Mutating a nanobody against a phage tail assembly protein

The target is a phage tail assembly protein from the Terrabacteria group, or possibly one domain of it.

Target sequence: MLATEVPFTLPRGVLDSSGALHRDGVMRLATARDEIEPLRDPAVRANGAYLSVLLLARTVVRVGGIEPVTPEILENMFAVDFDHLQRLYERLNASGEVVGTVTCPGCGDAFDVDLSAIEDGGLGG

The site is almost entirely helical. It combines the hydrophobic target residues I36, L39, V44, L51, L55 and Y89 with the small G48, A49 and S52 and the charged or polar E35, R40, R45, Q86, E90 and N93.

Starting nanobody: QLQLVESGGGLVQAGGSMRLSCAASRNIASYLVGWHRQAPGKQRELVAKIFRSVTDYADSVKGRFTISRDNTKNTVYLQMNSLKVEDTAVYYCAAVDIFRGAEYWGQGTQVTVSS

Residues are numbered sequentially along each chain, without an antibody numbering scheme, and CDR1, CDR2 and CDR3 are the nanobody's binding loops. All structures and binding effects here are computed, not measured. Each trial mutates the running best, initially the starting nanobody, and is compared with it.

Q: Trial 1 changes L to F at position 32 in CDR1, where leucine rests against target G48. What does an aromatic ring do here?

A: It is predicted to be very damaging. No reliable bound arrangement emerges. Since glycine has no side chain, leucine lies near the target's backbone, and a rigid ring may be hard to accommodate.

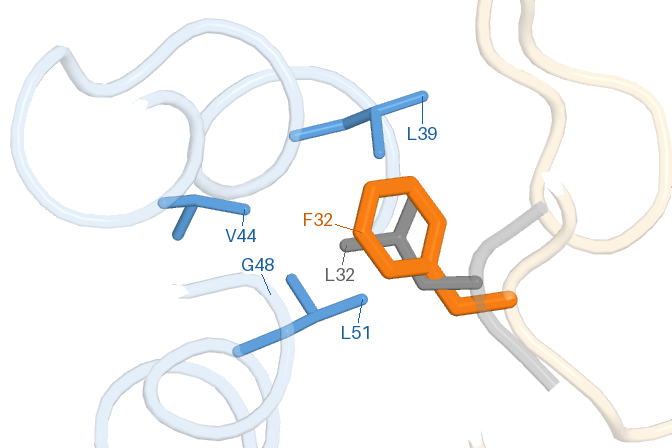
L to F at position 32, with the old side chain in gray, the new one in orange and target L39, V44, G48 and L51 in blue. Each close-up shows one of several predicted models, with close polar atoms joined by dashes; the text counts only contacts that most of the models share.

Q: Trial 2 changes F to E at position 99 in CDR3. The phenylalanine touches target S52, Q86, Y89 and E90, and its backbone hydrogen bonds to Q86. How does glutamate compare?

A: It is expected to reduce affinity sharply, and the nanobody cannot be placed with confidence. Plausibly, the mutation removes a broad nonpolar surface while bringing negative charge near target E90.

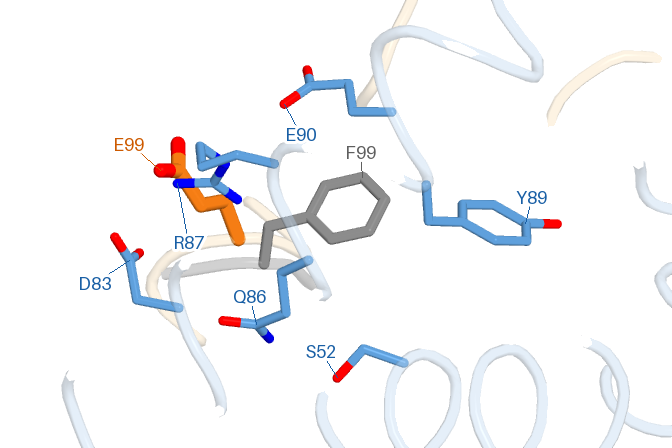
F to E at position 99, overlaid on the earlier complex near target S52, Q86, Y89 and E90.

Q: Trial 3 changes K to R at position 49 and F to W at position 51 in CDR2, plus R to Q at position 100 in CDR3. The lysine touches target L39 and hydrogen bonds to its backbone, the phenylalanine meets target E35, L51 and L55, and the arginine lies near target R87. What follows?

A: The combination is predicted to boost binding and becomes the running best. Binder R49 touches target L39 and hydrogen bonds to the V44 backbone, binder W51 covers target L51 and L55, and binder Q100 makes no lasting contact. Less repulsion from target R87 may help, though no single mutation can be credited.

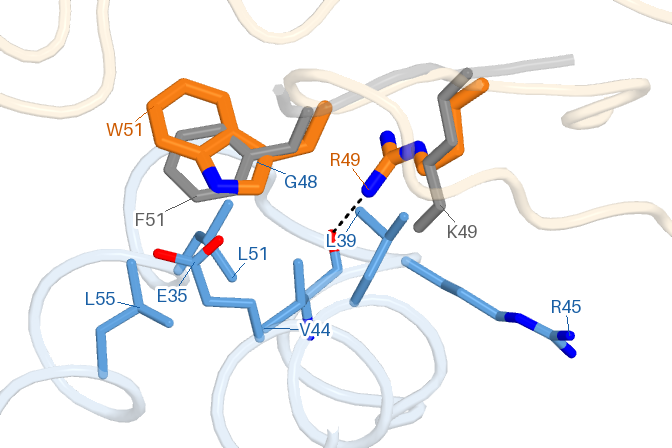
K to R at position 49 and F to W at position 51, with target L39, V44, L51 and L55.

Q: Trial 4 changes V to I at position 54 in CDR2, where valine sits against target I36 and L39. Does an extra carbon matter?

A: It is predicted to be tolerated, with no clear change, so the running best stays. Isoleucine also reaches target E35. Elsewhere, binder I98 gains a backbone hydrogen bond to target Q86 while binder F99 loses target S52, so gains and losses may cancel.

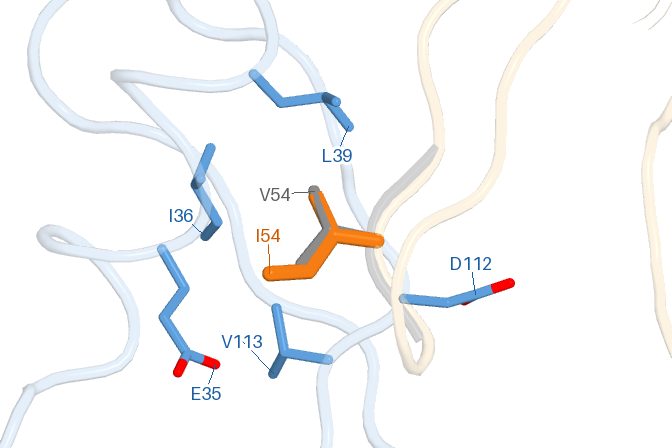
V to I at position 54, with the old binder overlaid on the new complex near target E35, I36 and L39.

Q: Trial 5 changes L to N at position 32, D to Y at position 56 in CDR2 and V to F at position 96 in CDR3. The leucine touches target L39 and G48, and the valine target A49. The aspartate lies against target L39 and R40 and forms a salt bridge with R45. How does the trio fare?

A: This variant is expected to be a much weaker binder, and it yields no dependable complex. Lost hydrophobic contact at position 32 or crowding at position 96 could be responsible, but the effects cannot be separated.

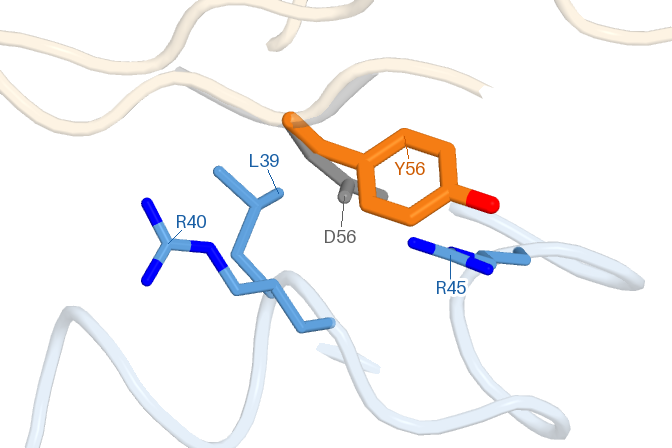
D to Y at position 56, overlaid on the earlier complex beside target L39, R40 and R45.

Q: Trial 6 changes L to Q at position 32 and V to Y at position 54. Both old side chains touch target L39, with leucine also meeting G48 and valine I36. What happens?

A: The pair is predicted to destabilize the complex severely, leaving its geometry uncertain. A polar amide and a bulky ring may be poor replacements for compact hydrocarbon groups around target L39.

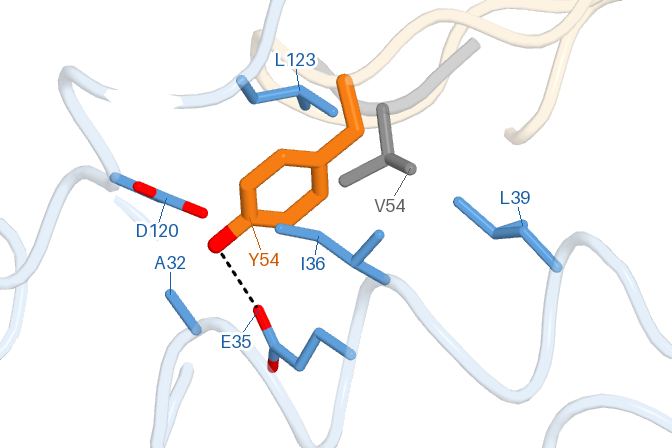
V to Y at position 54, with target A32, E35, I36 and L39.

Q: Trial 7 changes V to A at position 54, trimming the side chain that meets target I36 and L39. What is the effect?

A: Alanine is expected to enhance affinity and is carried forward. It touches only target I36, so added contact does not explain the gain. Perhaps a smaller residue lets the loop settle more comfortably.

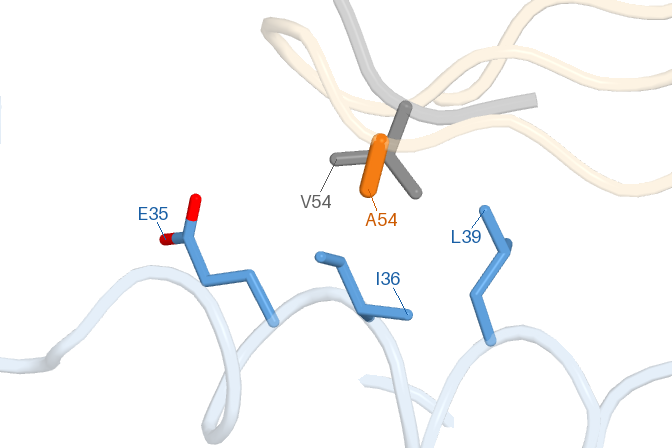
V to A at position 54, with target E35, I36 and L39.

Q: Trial 8 changes A to W at position 54 and F to Q at position 99. The alanine touches target I36, while the phenylalanine spans target S52, Q86, Y89 and E90. How does the interface respond?

A: The mutations are predicted to diminish binding greatly. The nanobody shifts, neither new residue holds a steady contact, and binder I98 loses its packing and backbone hydrogen bond with target S52. Added bulk in CDR2, the missing ring in CDR3, or both may dislodge it.

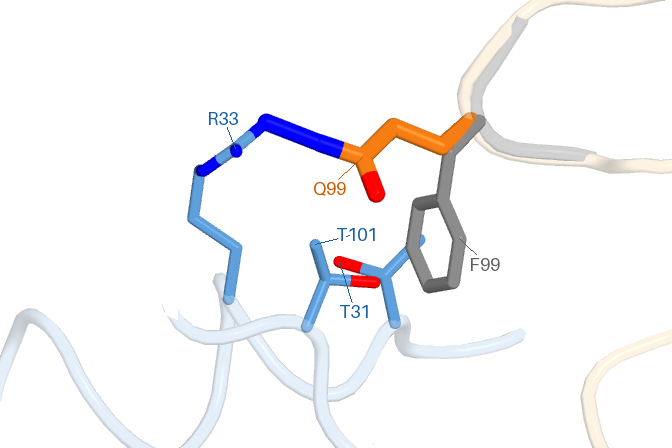
F to Q at position 99, with the old binder overlaid on the new complex and target T31, R33 and T101 drawn.

Q: Trial 9 changes L to V at position 32, shortening the side chain next to target G48. How does valine do?

A: A large reduction in affinity is expected. Valine touches target L39 instead, binder I98 and F99 stop packing against target S52, and F99 loses its hydrogen bond to target Q86. Leucine's length and shape may help keep CDR3 seated.

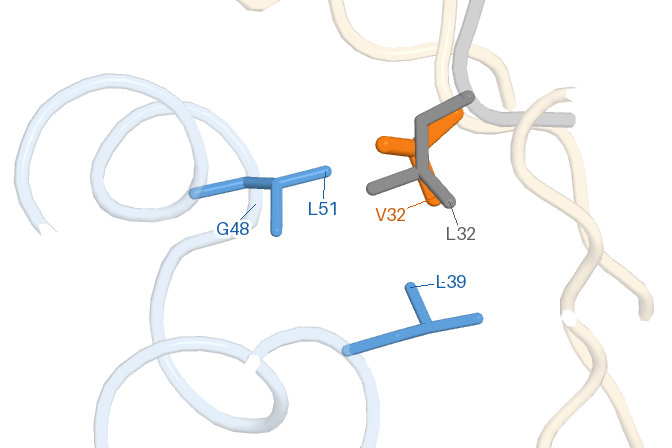
L to V at position 32, with target L39, G48 and L51.

Q: Trial 10 changes S to F at position 30 in CDR1, with W to S at position 51 and R to Q at position 52 in CDR2. The serine grazes target E90, and the tryptophan here covers target E35, L39, L51 and L55. The arginine forms a salt bridge with target E35 and hydrogen bonds to the N93 backbone. What results?

A: The set is predicted to be highly damaging, with no trustworthy placement on the target. Removing a hydrophobic anchor and a charge pair together is a likely cause, although the new ring could contribute.

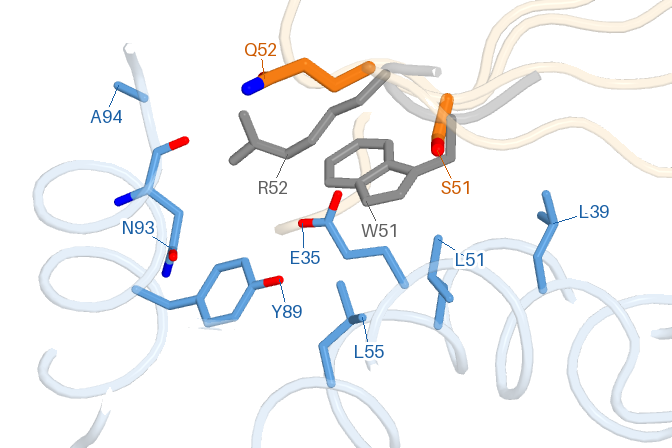
W to S at position 51 and R to Q at position 52, overlaid on the earlier complex near target E35, L51, L55 and N93.

Q: Trial 11 changes R to M at position 49 and W to F at position 51. The arginine hydrogen bonds to the backbone of target L39 and V44 and lies against V44 and the positive R45. The tryptophan touches target E35, L39, L51 and L55. How does this pair compare?

A: It is predicted to stabilize the complex and joins the running best. Binder M49 only brushes target L39, V44 and R45, binder F51 keeps tryptophan's partners, and binder L32 gains target L51. Removing a positive charge beside target R45 may outweigh the lost hydrogen bonds, though the ring swap could also matter.

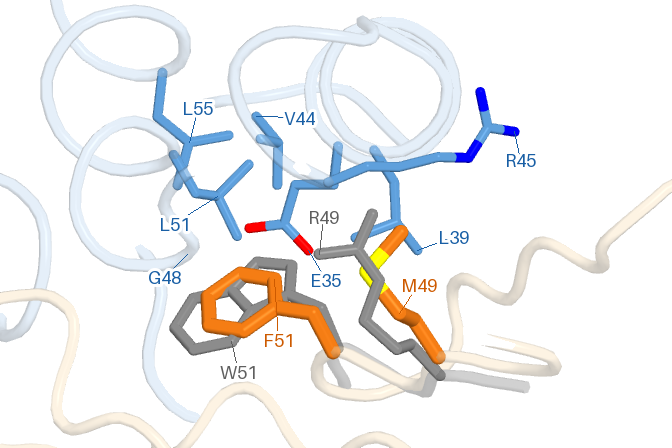
R to M at position 49 and W to F at position 51, with target L39, V44, R45, L51 and L55.

Q: Trial 12 changes F to T at position 51 and R to H at position 52. The phenylalanine contacts target E35, L39, L51 and L55, and the arginine links target E35 and N93. What do shorter side chains do?

A: They are expected to make a far weaker binder. No convincing complex forms in the prediction. Threonine probably covers the leucines poorly, and the mostly neutral histidine is unlikely to replace arginine's salt bridge.

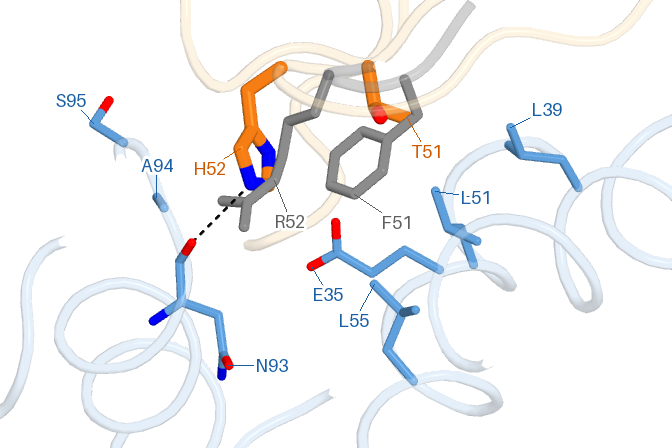
F to T at position 51 and R to H at position 52, with target E35, L39, L51, L55 and N93.

Q: Trial 13 changes M to K at position 49 and A to V at position 54, restoring two starting residues. The methionine skims target L39, V44 and R45, and the alanine now touches target E35 and I36. Where does this lead?

A: The reversal is predicted to diminish binding sharply. Both restored residues touch target L39, and lysine hydrogen bonds to its backbone. However, binder L32 loses target L51, binder framework residue L46 loses target R45, and binder F99 loses target Y89. Local gains seem to cost the wider fit.

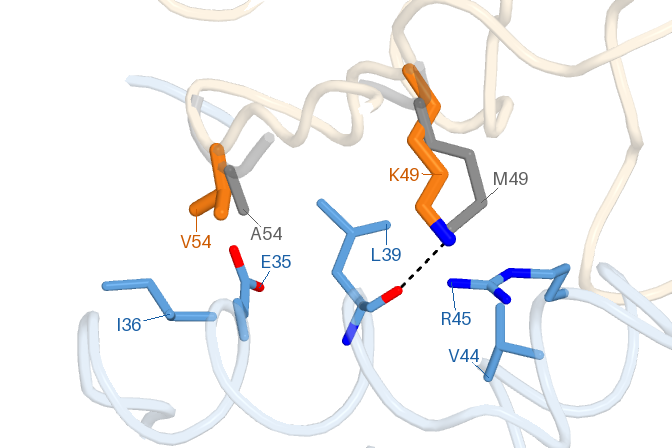
M to K at position 49 and A to V at position 54, with target E35, I36, L39, V44 and R45.

Q: Trial 14 changes R to Q at position 52, A to P at position 54 and V to I at position 96. On the target, the arginine engages E35 and N93, the alanine E35 and I36, and the valine G48 and A49. What is the net effect?

A: Strong destabilization of the complex is predicted. Glutamine only grazes target E35, proline keeps alanine's partners, and isoleucine retains just target G48. Binder F99 loses target S52, although binder Y57 and I98 gain backbone hydrogen bonds. The missing salt bridge is a plausible cause, but it is not tested alone.

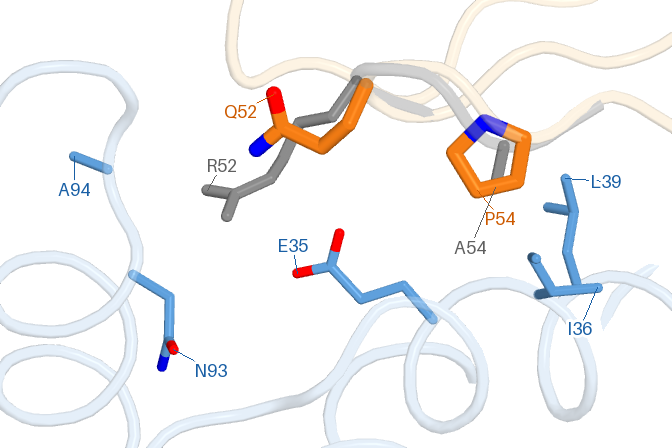
R to Q at position 52 and A to P at position 54, with target E35, I36 and N93.

Q: Trial 15 changes D to Y at position 56 by itself. The aspartate touches target L39 and R40 and pairs with the charge of R45. How does tyrosine compare?

A: It is predicted to be tolerated, leaving binding about level, and is not carried forward. Tyrosine lies against all three residues and hydrogen bonds to target R45, which binder M49 now also presses against. These contacts may compensate for the salt bridge.

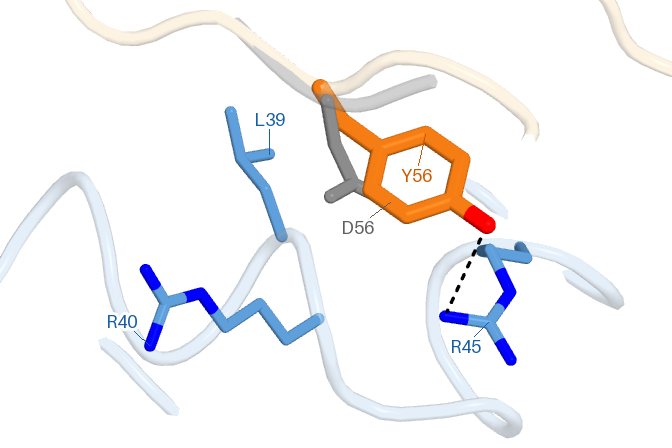
D to Y at position 56, with target L39, R40 and R45.

Q: Trial 16 changes Y to M at position 31 in CDR1, M to K at position 49 and A to L at position 102 in CDR3. The tyrosine and alanine have no persistent target contact, while binder M49 lightly touches target L39, V44 and R45. What happens?

A: The mutations are expected to reduce affinity. Lysine again touches target L39 and hydrogen bonds to its backbone, the other new residues stay out of steady contact, and binder I98 gains target A49. The contacts do not explain the decline, though positive charge near target R45 may contribute.

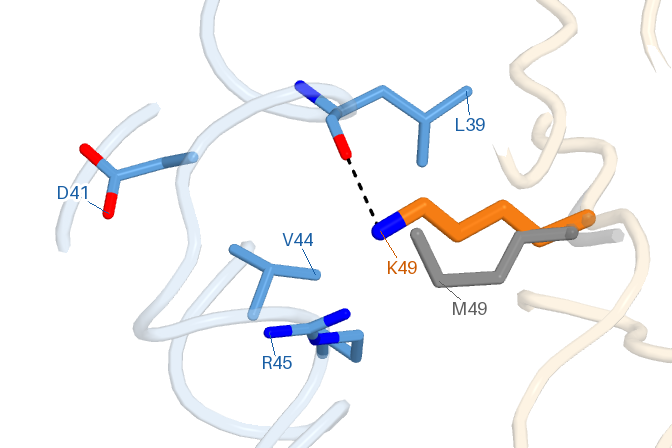
M to K at position 49, with target L39, D41, V44 and R45.

Q: Trial 17 changes L to Y at position 32, where leucine touches target G48 and L51. What does tyrosine bring?

A: It is predicted to be damaging, so leucine stays. Tyrosine adds target L39 and V44 to those partners, but binder F99 loses target S52 and its hydrogen bond to Q86. As with valine, a different shape here appears to unsettle CDR3.

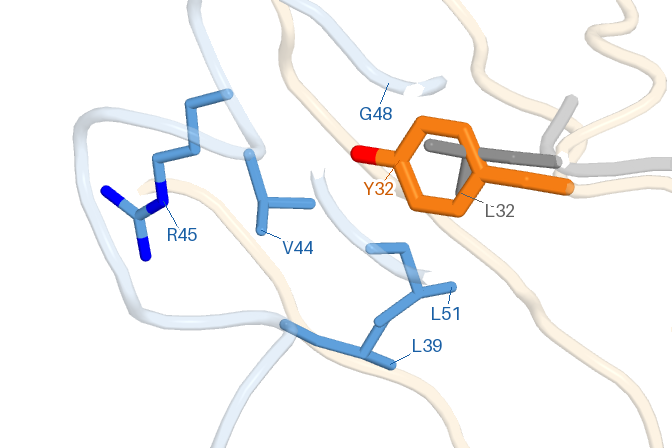
L to Y at position 32, with target L39, V44, G48 and L51.

The overall best design comes from trial 11 and is expected to be a much stronger binder than the start, with a confidently modelled interface. Its net mutations are K to M at position 49, V to A at position 54 and R to Q at position 100.

Final sequence: QLQLVESGGGLVQAGGSMRLSCAASRNIASYLVGWHRQAPGKQRELVAMIFRSATDYADSVKGRFTISRDNTKNTVYLQMNSLKVEDTAVYYCAAVDIFQGAEYWGQGTQVTVSS

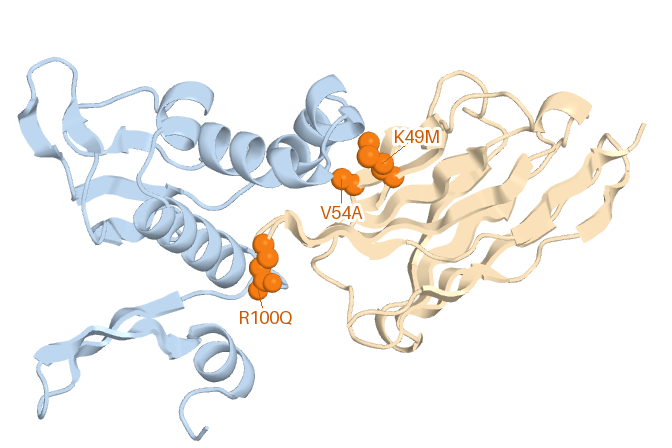
The final complex, with the target in pale blue, the binder in pale orange and side chains that differ from the start as orange spheres.

For this target, the predictions favor a hydrophobic core with well-matched shapes. Binder F51 covers target L39, L51 and L55, and tryptophan also appears workable there. Binder L32 fits against target G48 and L51, outperforming valine, phenylalanine and tyrosine. In CDR3, hydrophobic V96 and I98 meet target G48, A49, L51 and S52, while aromatic binder F99 reaches target Q86, Y89 and E90. Backbone hydrogen bonds tie this loop to target S52 and Q86.

Around that core, the predictions favor arginine at binder position 52 for target E35 and N93, a small alanine at position 54, and aspartate or tyrosine at position 56 for target R45. They also lean toward neutral residues at binder positions 49 and 100, near target R45 and R87, although those mutations only appear in combinations. They argue against reshaping binder L32 or making position 99 acidic and, less directly, against large rings at position 54 or losing the aromatic and arginine pair at positions 51 and 52.